The starting design is a 65-residue minibinder that lays two helices against UDP-N-acetylglucosamine kinase from Dictyobacter. All structures and binding effects here are computed predictions, with no experimental measurements behind them.

Target sequence: MAINIFLLGRPGSGKSTAAHYIQWLIKKHNWAATHINDYHFLLAQFKADIHQHKFKPTGCGGFDVLDFSVLDLALHALEHEAETYITHPKTLLLLEFARNDYMQALQQFHPAFLRNAYFLFFEADLDTCINRVYKRAYHPTNQDDHFISEEMLRSYYQQENKAYLIYNMLSHYGISEDRIRIIHNTGTRRKFYEQIRQFVIALLTQHADKHKQPVISHAGSREYSTAYAKLPTSGQPYERQARAKDSDASQI

Starting binder: LSNLAQQSLPLIAMLRAMLKQARADGDEAETKKTARILRFFKQYMRDYMANHGLVWIDEGAGQDD

The binder's first helix runs along a target helix, with Leu4 near target Ile166 and Leu11, Met14 and Leu15 around target Tyr167. From the second helix, Ile37, Phe40 and Phe41 cover the same nonpolar surface, with Phe40 extending to Ile180 and Ile182 on a target strand. Polar contacts line the rim: binder Asn3 hydrogen-bonds to target Arg10 and the backbone of Gln158 and Glu160, binder Ser2 and Tyr44 bond to Glu123, and binder Arg36 forms a salt bridge with Glu177. Each candidate changes the baseline, the best binder so far, and is compared with it.

The binder is changed by p.Met14Ile, with no net effect on predicted binding. Met14 rests on target Tyr167, whereas the shorter isoleucine makes no lasting contact. The pose shifts, costing binder Asn3 its bonds to Arg10 and Glu160, while binder Gln7 trades Ala163 for Asn161. The Met14 contact appears dispensable, though the starting design remains the baseline.

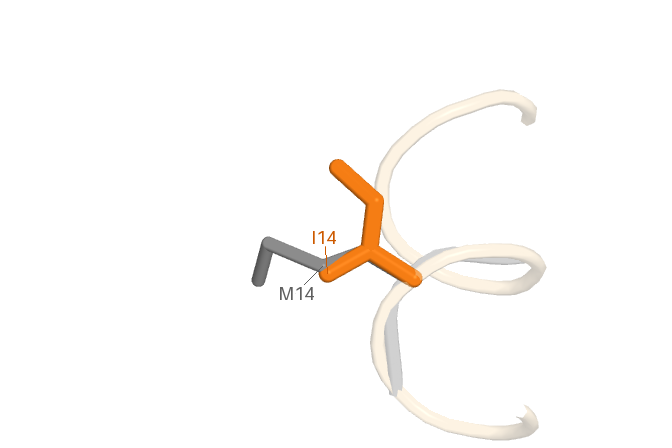
The p.Met14Ile site, with the old side chain gray, the new one orange and no target residue (blue in these close-ups) near enough to draw. Dashes in these pictures mark polar contacts in a single prediction; a bond that most other predictions lack is treated as absent in the text.

Comparing p.Leu11Ser with the baseline, the predicted advantage goes to the baseline. Leu11 lies against target Ala163 and Tyr167, but serine only grazes Ala163. Binder Met14 also leaves Tyr167, and Phe40 leaves Ile182. A small polar residue probably leaves this nonpolar patch underfilled.

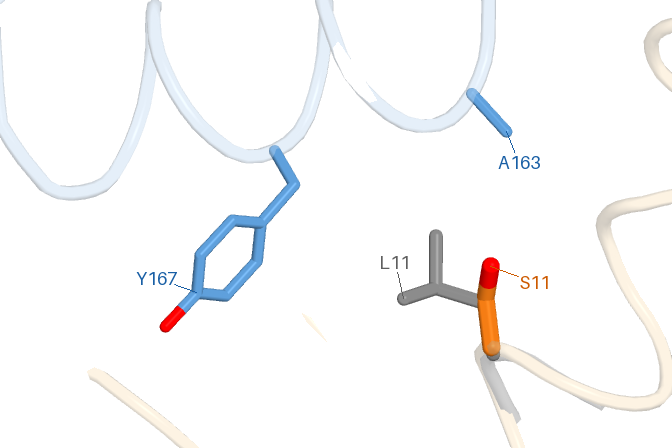
The p.Leu11Ser change beside target Ala163 and Tyr167.

If you make p.Leu4Ile, predicted binding goes down. Leucine touches target Lys162, Ala163, Ile166 and Ile182, of which isoleucine keeps only Ile182. Elsewhere, binder Leu11 gains Tyr164 and Asn51 loses His184. Since the two side chains are isomers, shape is the likely cause: branching next to the backbone seems to fit this pocket poorly.

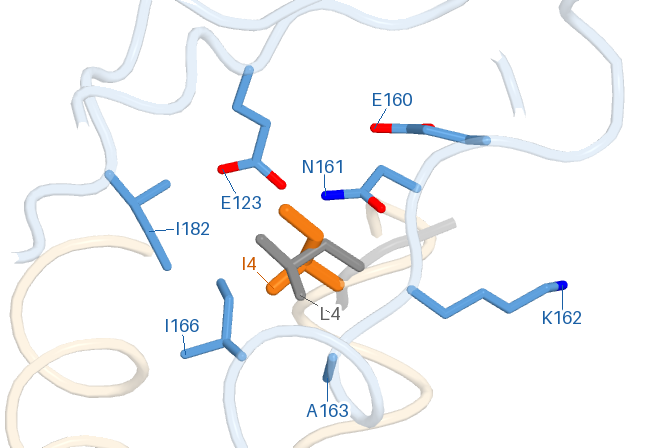
The p.Leu4Ile change among target Lys162, Ala163, Ile166 and Ile182.

With p.Leu15Asp + p.Arg36Tyr, the prediction is a large impairment. No reliable pose emerges, so only the old contacts offer clues. Aspartate puts a charge where Leu15 covers target Tyr167, and tyrosine cannot reproduce the salt bridge from Arg36 to target Glu177. Either or both could be responsible.

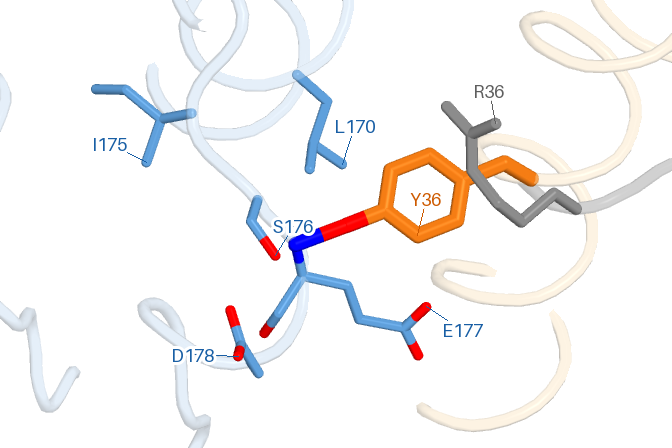
The p.Arg36Tyr change near target Leu170, Glu177 and Asp178.

Against p.Leu4Ile + p.Tyr44Arg + p.Asp47Ser, the baseline holds a large predicted advantage. The candidate cannot be placed with confidence. Besides a position 4 change that is unfavorable alone, it removes the Tyr44 ring, which lies across target Glu123, Ile182 and His184, and shortens Asp47, another neighbor of His184. Arginine might pair with Glu123 in principle, but is probably a poor substitute for that aromatic surface.

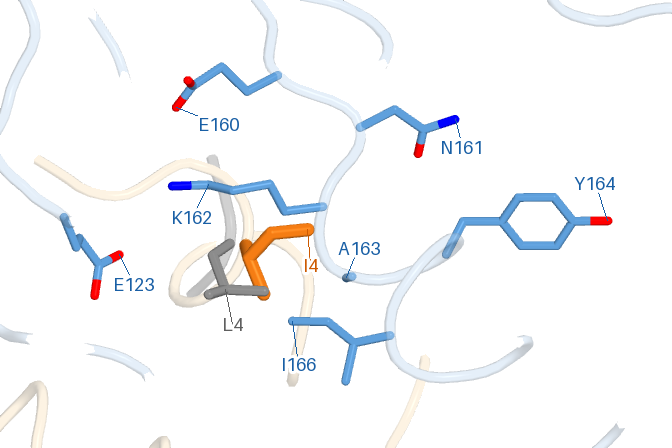
The p.Leu4Ile change laid onto the baseline pose, near target Lys162, Ala163 and Ile166.

Make p.Asp47Leu, and modelled binding falls. Aspartate, on the second helix, sits against target His184, which leucine hardly reaches. This rim position may suit a polar partner for the histidine better than extra nonpolar bulk.

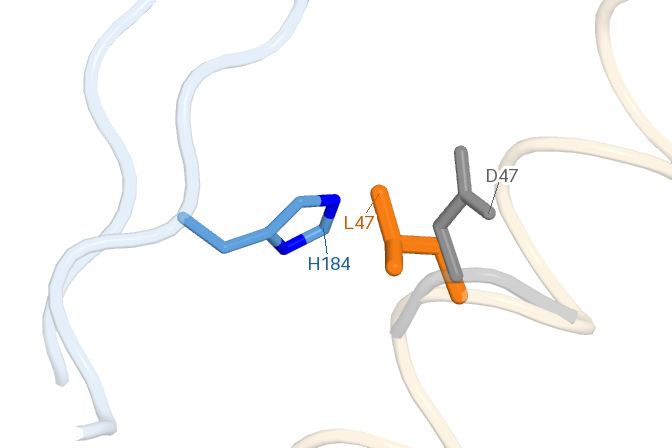
The p.Asp47Leu change next to target His184.

Changing the binder by p.Ser2Tyr + p.Leu15Lys + p.Lys33Phe impairs predicted binding. Lys15 keeps its place on target Tyr167 and adds a hydrogen bond to it, while Phe33 settles on Tyr167 and Ser171, where lysine only brushed Ser171. However, Tyr2 gives up the serine's bond to target Glu123, and in the shifted pose binder Asn3 loses Arg10, Gln159 and Glu160. The losses near the binder's N terminus may outweigh the gains.

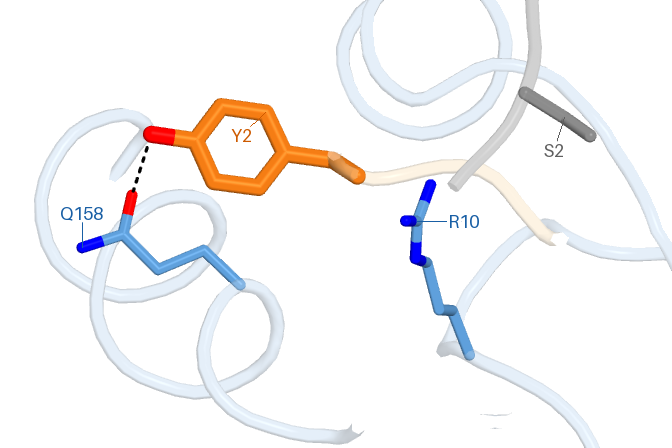
The p.Ser2Tyr change, with target Arg10 and Gln158.

Between p.Ser8Met + p.Phe40Tyr and the baseline, the prediction strongly favors the baseline. The candidate has no dependable pose. Phe40 nestles among target Ile166, Leu170, Glu177, Ile180 and Ile182, a mostly nonpolar pocket where an added hydroxyl could be costly to bury. Methionine might also crowd target Ala163, which Ser8 only skims, so the cause stays open.

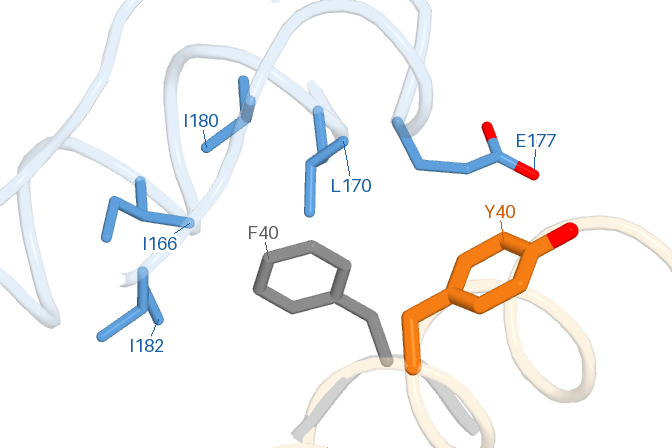
The p.Phe40Tyr change laid onto the baseline pose, among target Ile166, Leu170, Glu177, Ile180 and Ile182.

If you introduce p.Met14Ala + p.Phe41Val, predicted binding drops sharply. Again no trustworthy pose results. Both changes shrink side chains that cover target Tyr167, and Phe41 also covers Ile166. Because isoleucine at position 14 loses its contact at no overall cost, the missing phenylalanine is the likelier culprit, though it is not tested alone.

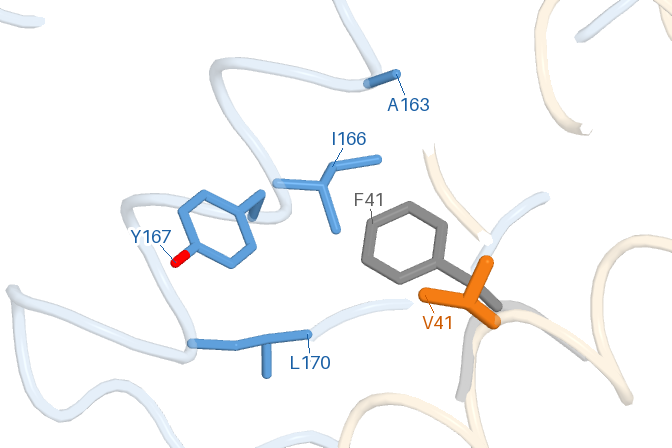
The p.Phe41Val change laid onto the baseline pose, facing target Ile166 and Tyr167.

The binder is changed by p.Leu4Met, and predicted binding is enhanced. Methionine retains leucine's contacts with target Lys162, Ala163, Ile166 and Ile182, while binder Gln7 and Leu11 both gain target Tyr164. A flexible, unbranched chain plausibly fills the pocket that isoleucine fits poorly and lets the first helix settle. This candidate becomes the baseline.

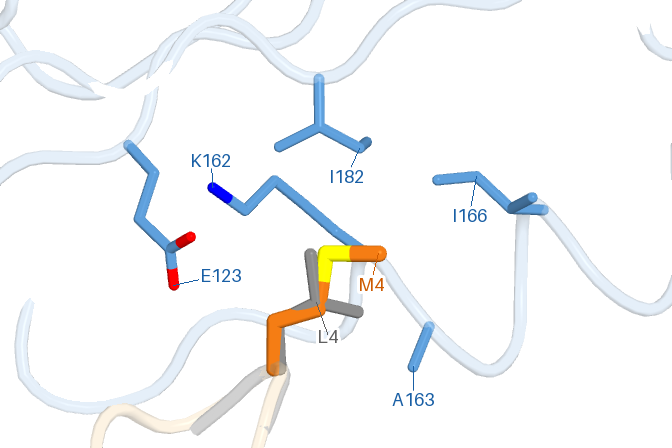
The p.Leu4Met change among target Lys162, Ala163, Ile166 and Ile182.

Set p.Gln6Tyr against the new baseline, and the baseline has the predicted advantage. Neither side chain at this first-helix position holds a target contact. Even so, the pose moves, binder Asn3 loses Gln159 and its bond to Glu160, and Arg36 no longer lies against Glu177. The contacts do not reveal why the tyrosine causes this.

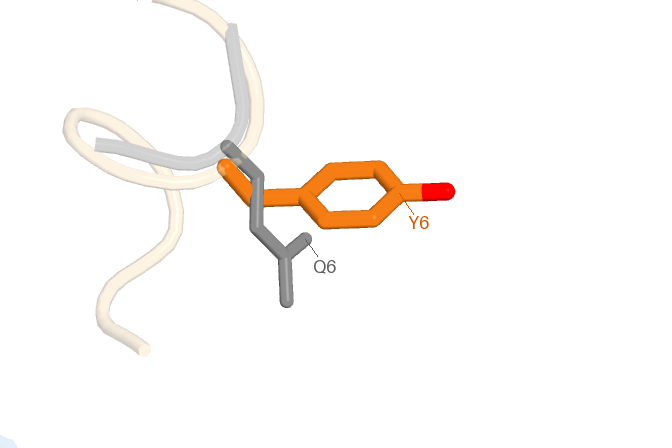
The p.Gln6Tyr site, with no target residue near enough to draw.

If you make p.Ala13Lys, predicted binding stays put. Neither alanine nor lysine engages the target steadily from this spot on the first helix, so the added charge presumably stays in solvent. The baseline is unchanged.

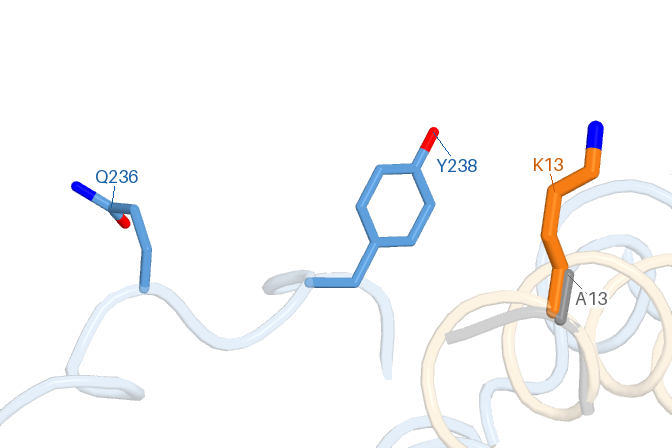
The p.Ala13Lys change, with target Gln236 and Tyr238.

What follows from p.Asn3Gln + p.Leu54Glu is an enhancement of predicted binding. Gln3 lacks the asparagine's bond to target Arg10, but keeps Gln159 and the bond to the Glu160 backbone, and adds one to the Gln158 backbone, a contact also seen in the starting design. The longer amide may reach these groups more comfortably. Position 54, in a binder loop, has no stable target contact before or after. Neither change is tested alone, and both enter the baseline.

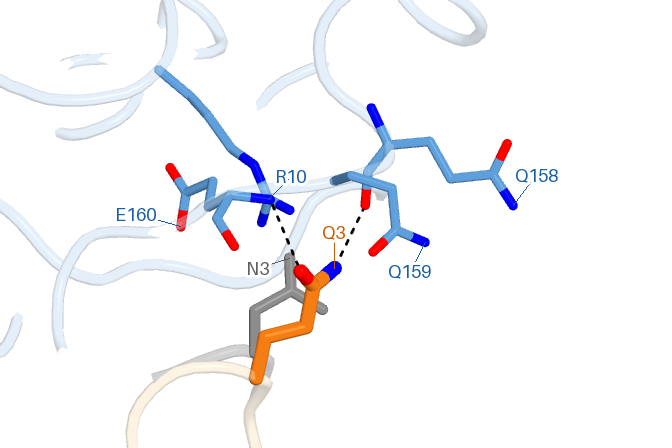
The p.Asn3Gln change beside target Arg10, Gln158, Gln159 and Glu160.

For p.Met18Gln + p.Asn51Thr + p.Asp65Glu versus the baseline, the prediction is a tie. Gln18 skims target Tyr167 as methionine does, Thr51 keeps target His184, and the terminal residue remains unengaged. Binder Ile37 loses Tyr167, Tyr48 loses Glu123 and His52 loses Thr186, apparently at little net cost. The changes are not kept.

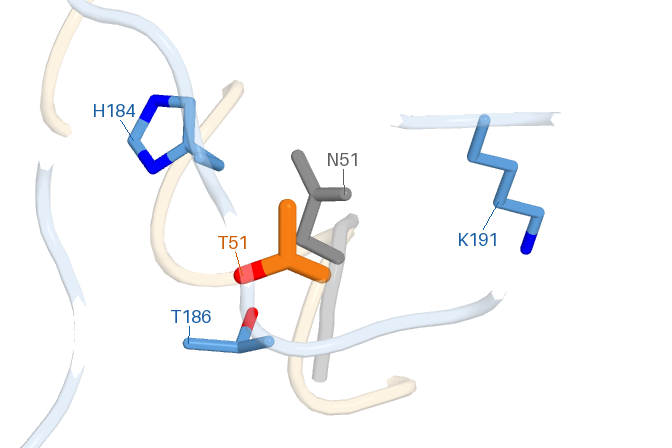
The p.Asn51Thr change near target His184, Thr186 and Lys191.

Make p.Gly26Asn + p.Met49Phe + p.Asn51Ile, and modelled binding holds about level. Positions 26 and 49 stay out of steady contact. Ile51 keeps target His184 and also reaches Lys191, while the pose shifts and binder Tyr48 leaves Glu123. Position 51 seems to accept polar and nonpolar side chains alike, and the baseline stands.

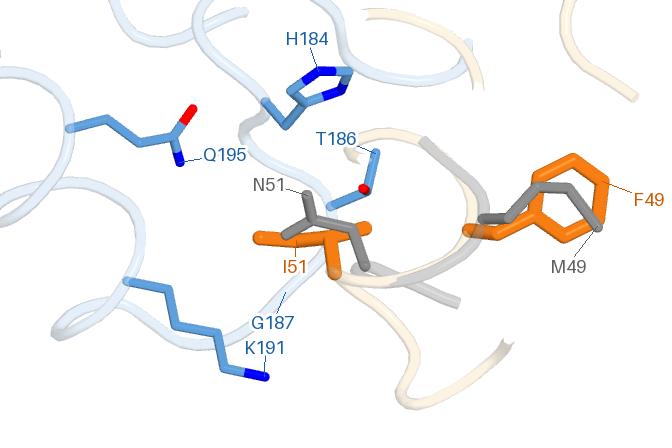
The p.Asn51Ile and p.Met49Phe changes, with target His184, Thr186 and Lys191.

The binder is changed by p.Pro10Asp + p.Met18Gln + p.Glu59Pro, which enhances predicted binding. Asp10 just brushes target Tyr164 where proline has no lasting contact, Gln18 still skims Tyr167, and loop position 59 remains unengaged. Binder Tyr48 and His52 lose Glu123 and Thr186, so the contacts do not explain the gain. Removing a proline may steady the first helix, but no change is isolated. All three are carried forward.

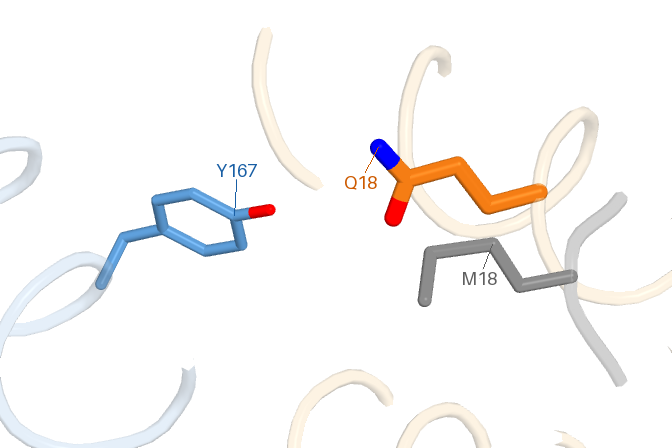
The p.Met18Gln change beside target Tyr167.

The best design overall is this one, carrying p.Asn3Gln + p.Leu4Met + p.Pro10Asp + p.Met18Gln + p.Leu54Glu + p.Glu59Pro. Its interface is confidently modelled, and it is predicted to bind far better than the starting design.

Final binder: LSQMAQQSLDLIAMLRAQLKQARADGDEAETKKTARILRFFKQYMRDYMANHGEVWIDPGAGQDD

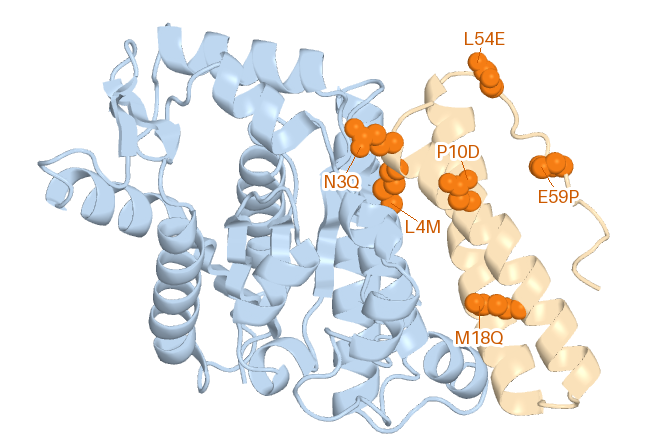
The final complex, with the target pale blue, the binder pale orange and the side chains that differ from the start as orange spheres.

For this target, the predictions favor thorough nonpolar cover from Ala163 through Leu170 and across to Ile182. The clearest evidence supports a flexible methionine at binder position 4 and a leucine-sized side chain at 11. Binder Leu15, Ile37, Phe40, Phe41 and Tyr44 complete that surface, although Ile37 is never varied and the others are changed only in combinations. At the rim, the favored designs keep Ser2 and Tyr44 bonded to target Glu123, an amide at position 3 for the Gln158 and Glu160 backbone, Arg36 opposite Glu177 and Asp47 against His184. Binder positions 13, 14, 18 and 51 tolerate some variation.

The predictions argue against isoleucine at position 4, serine at 11, leucine at 47 and tyrosine at 6, even though that last site makes no steady contact. More tentatively, they disfavor shrinking the aromatic residues, adding polar groups to the nonpolar center, or giving up the rim's hydrogen bonds and salt bridge.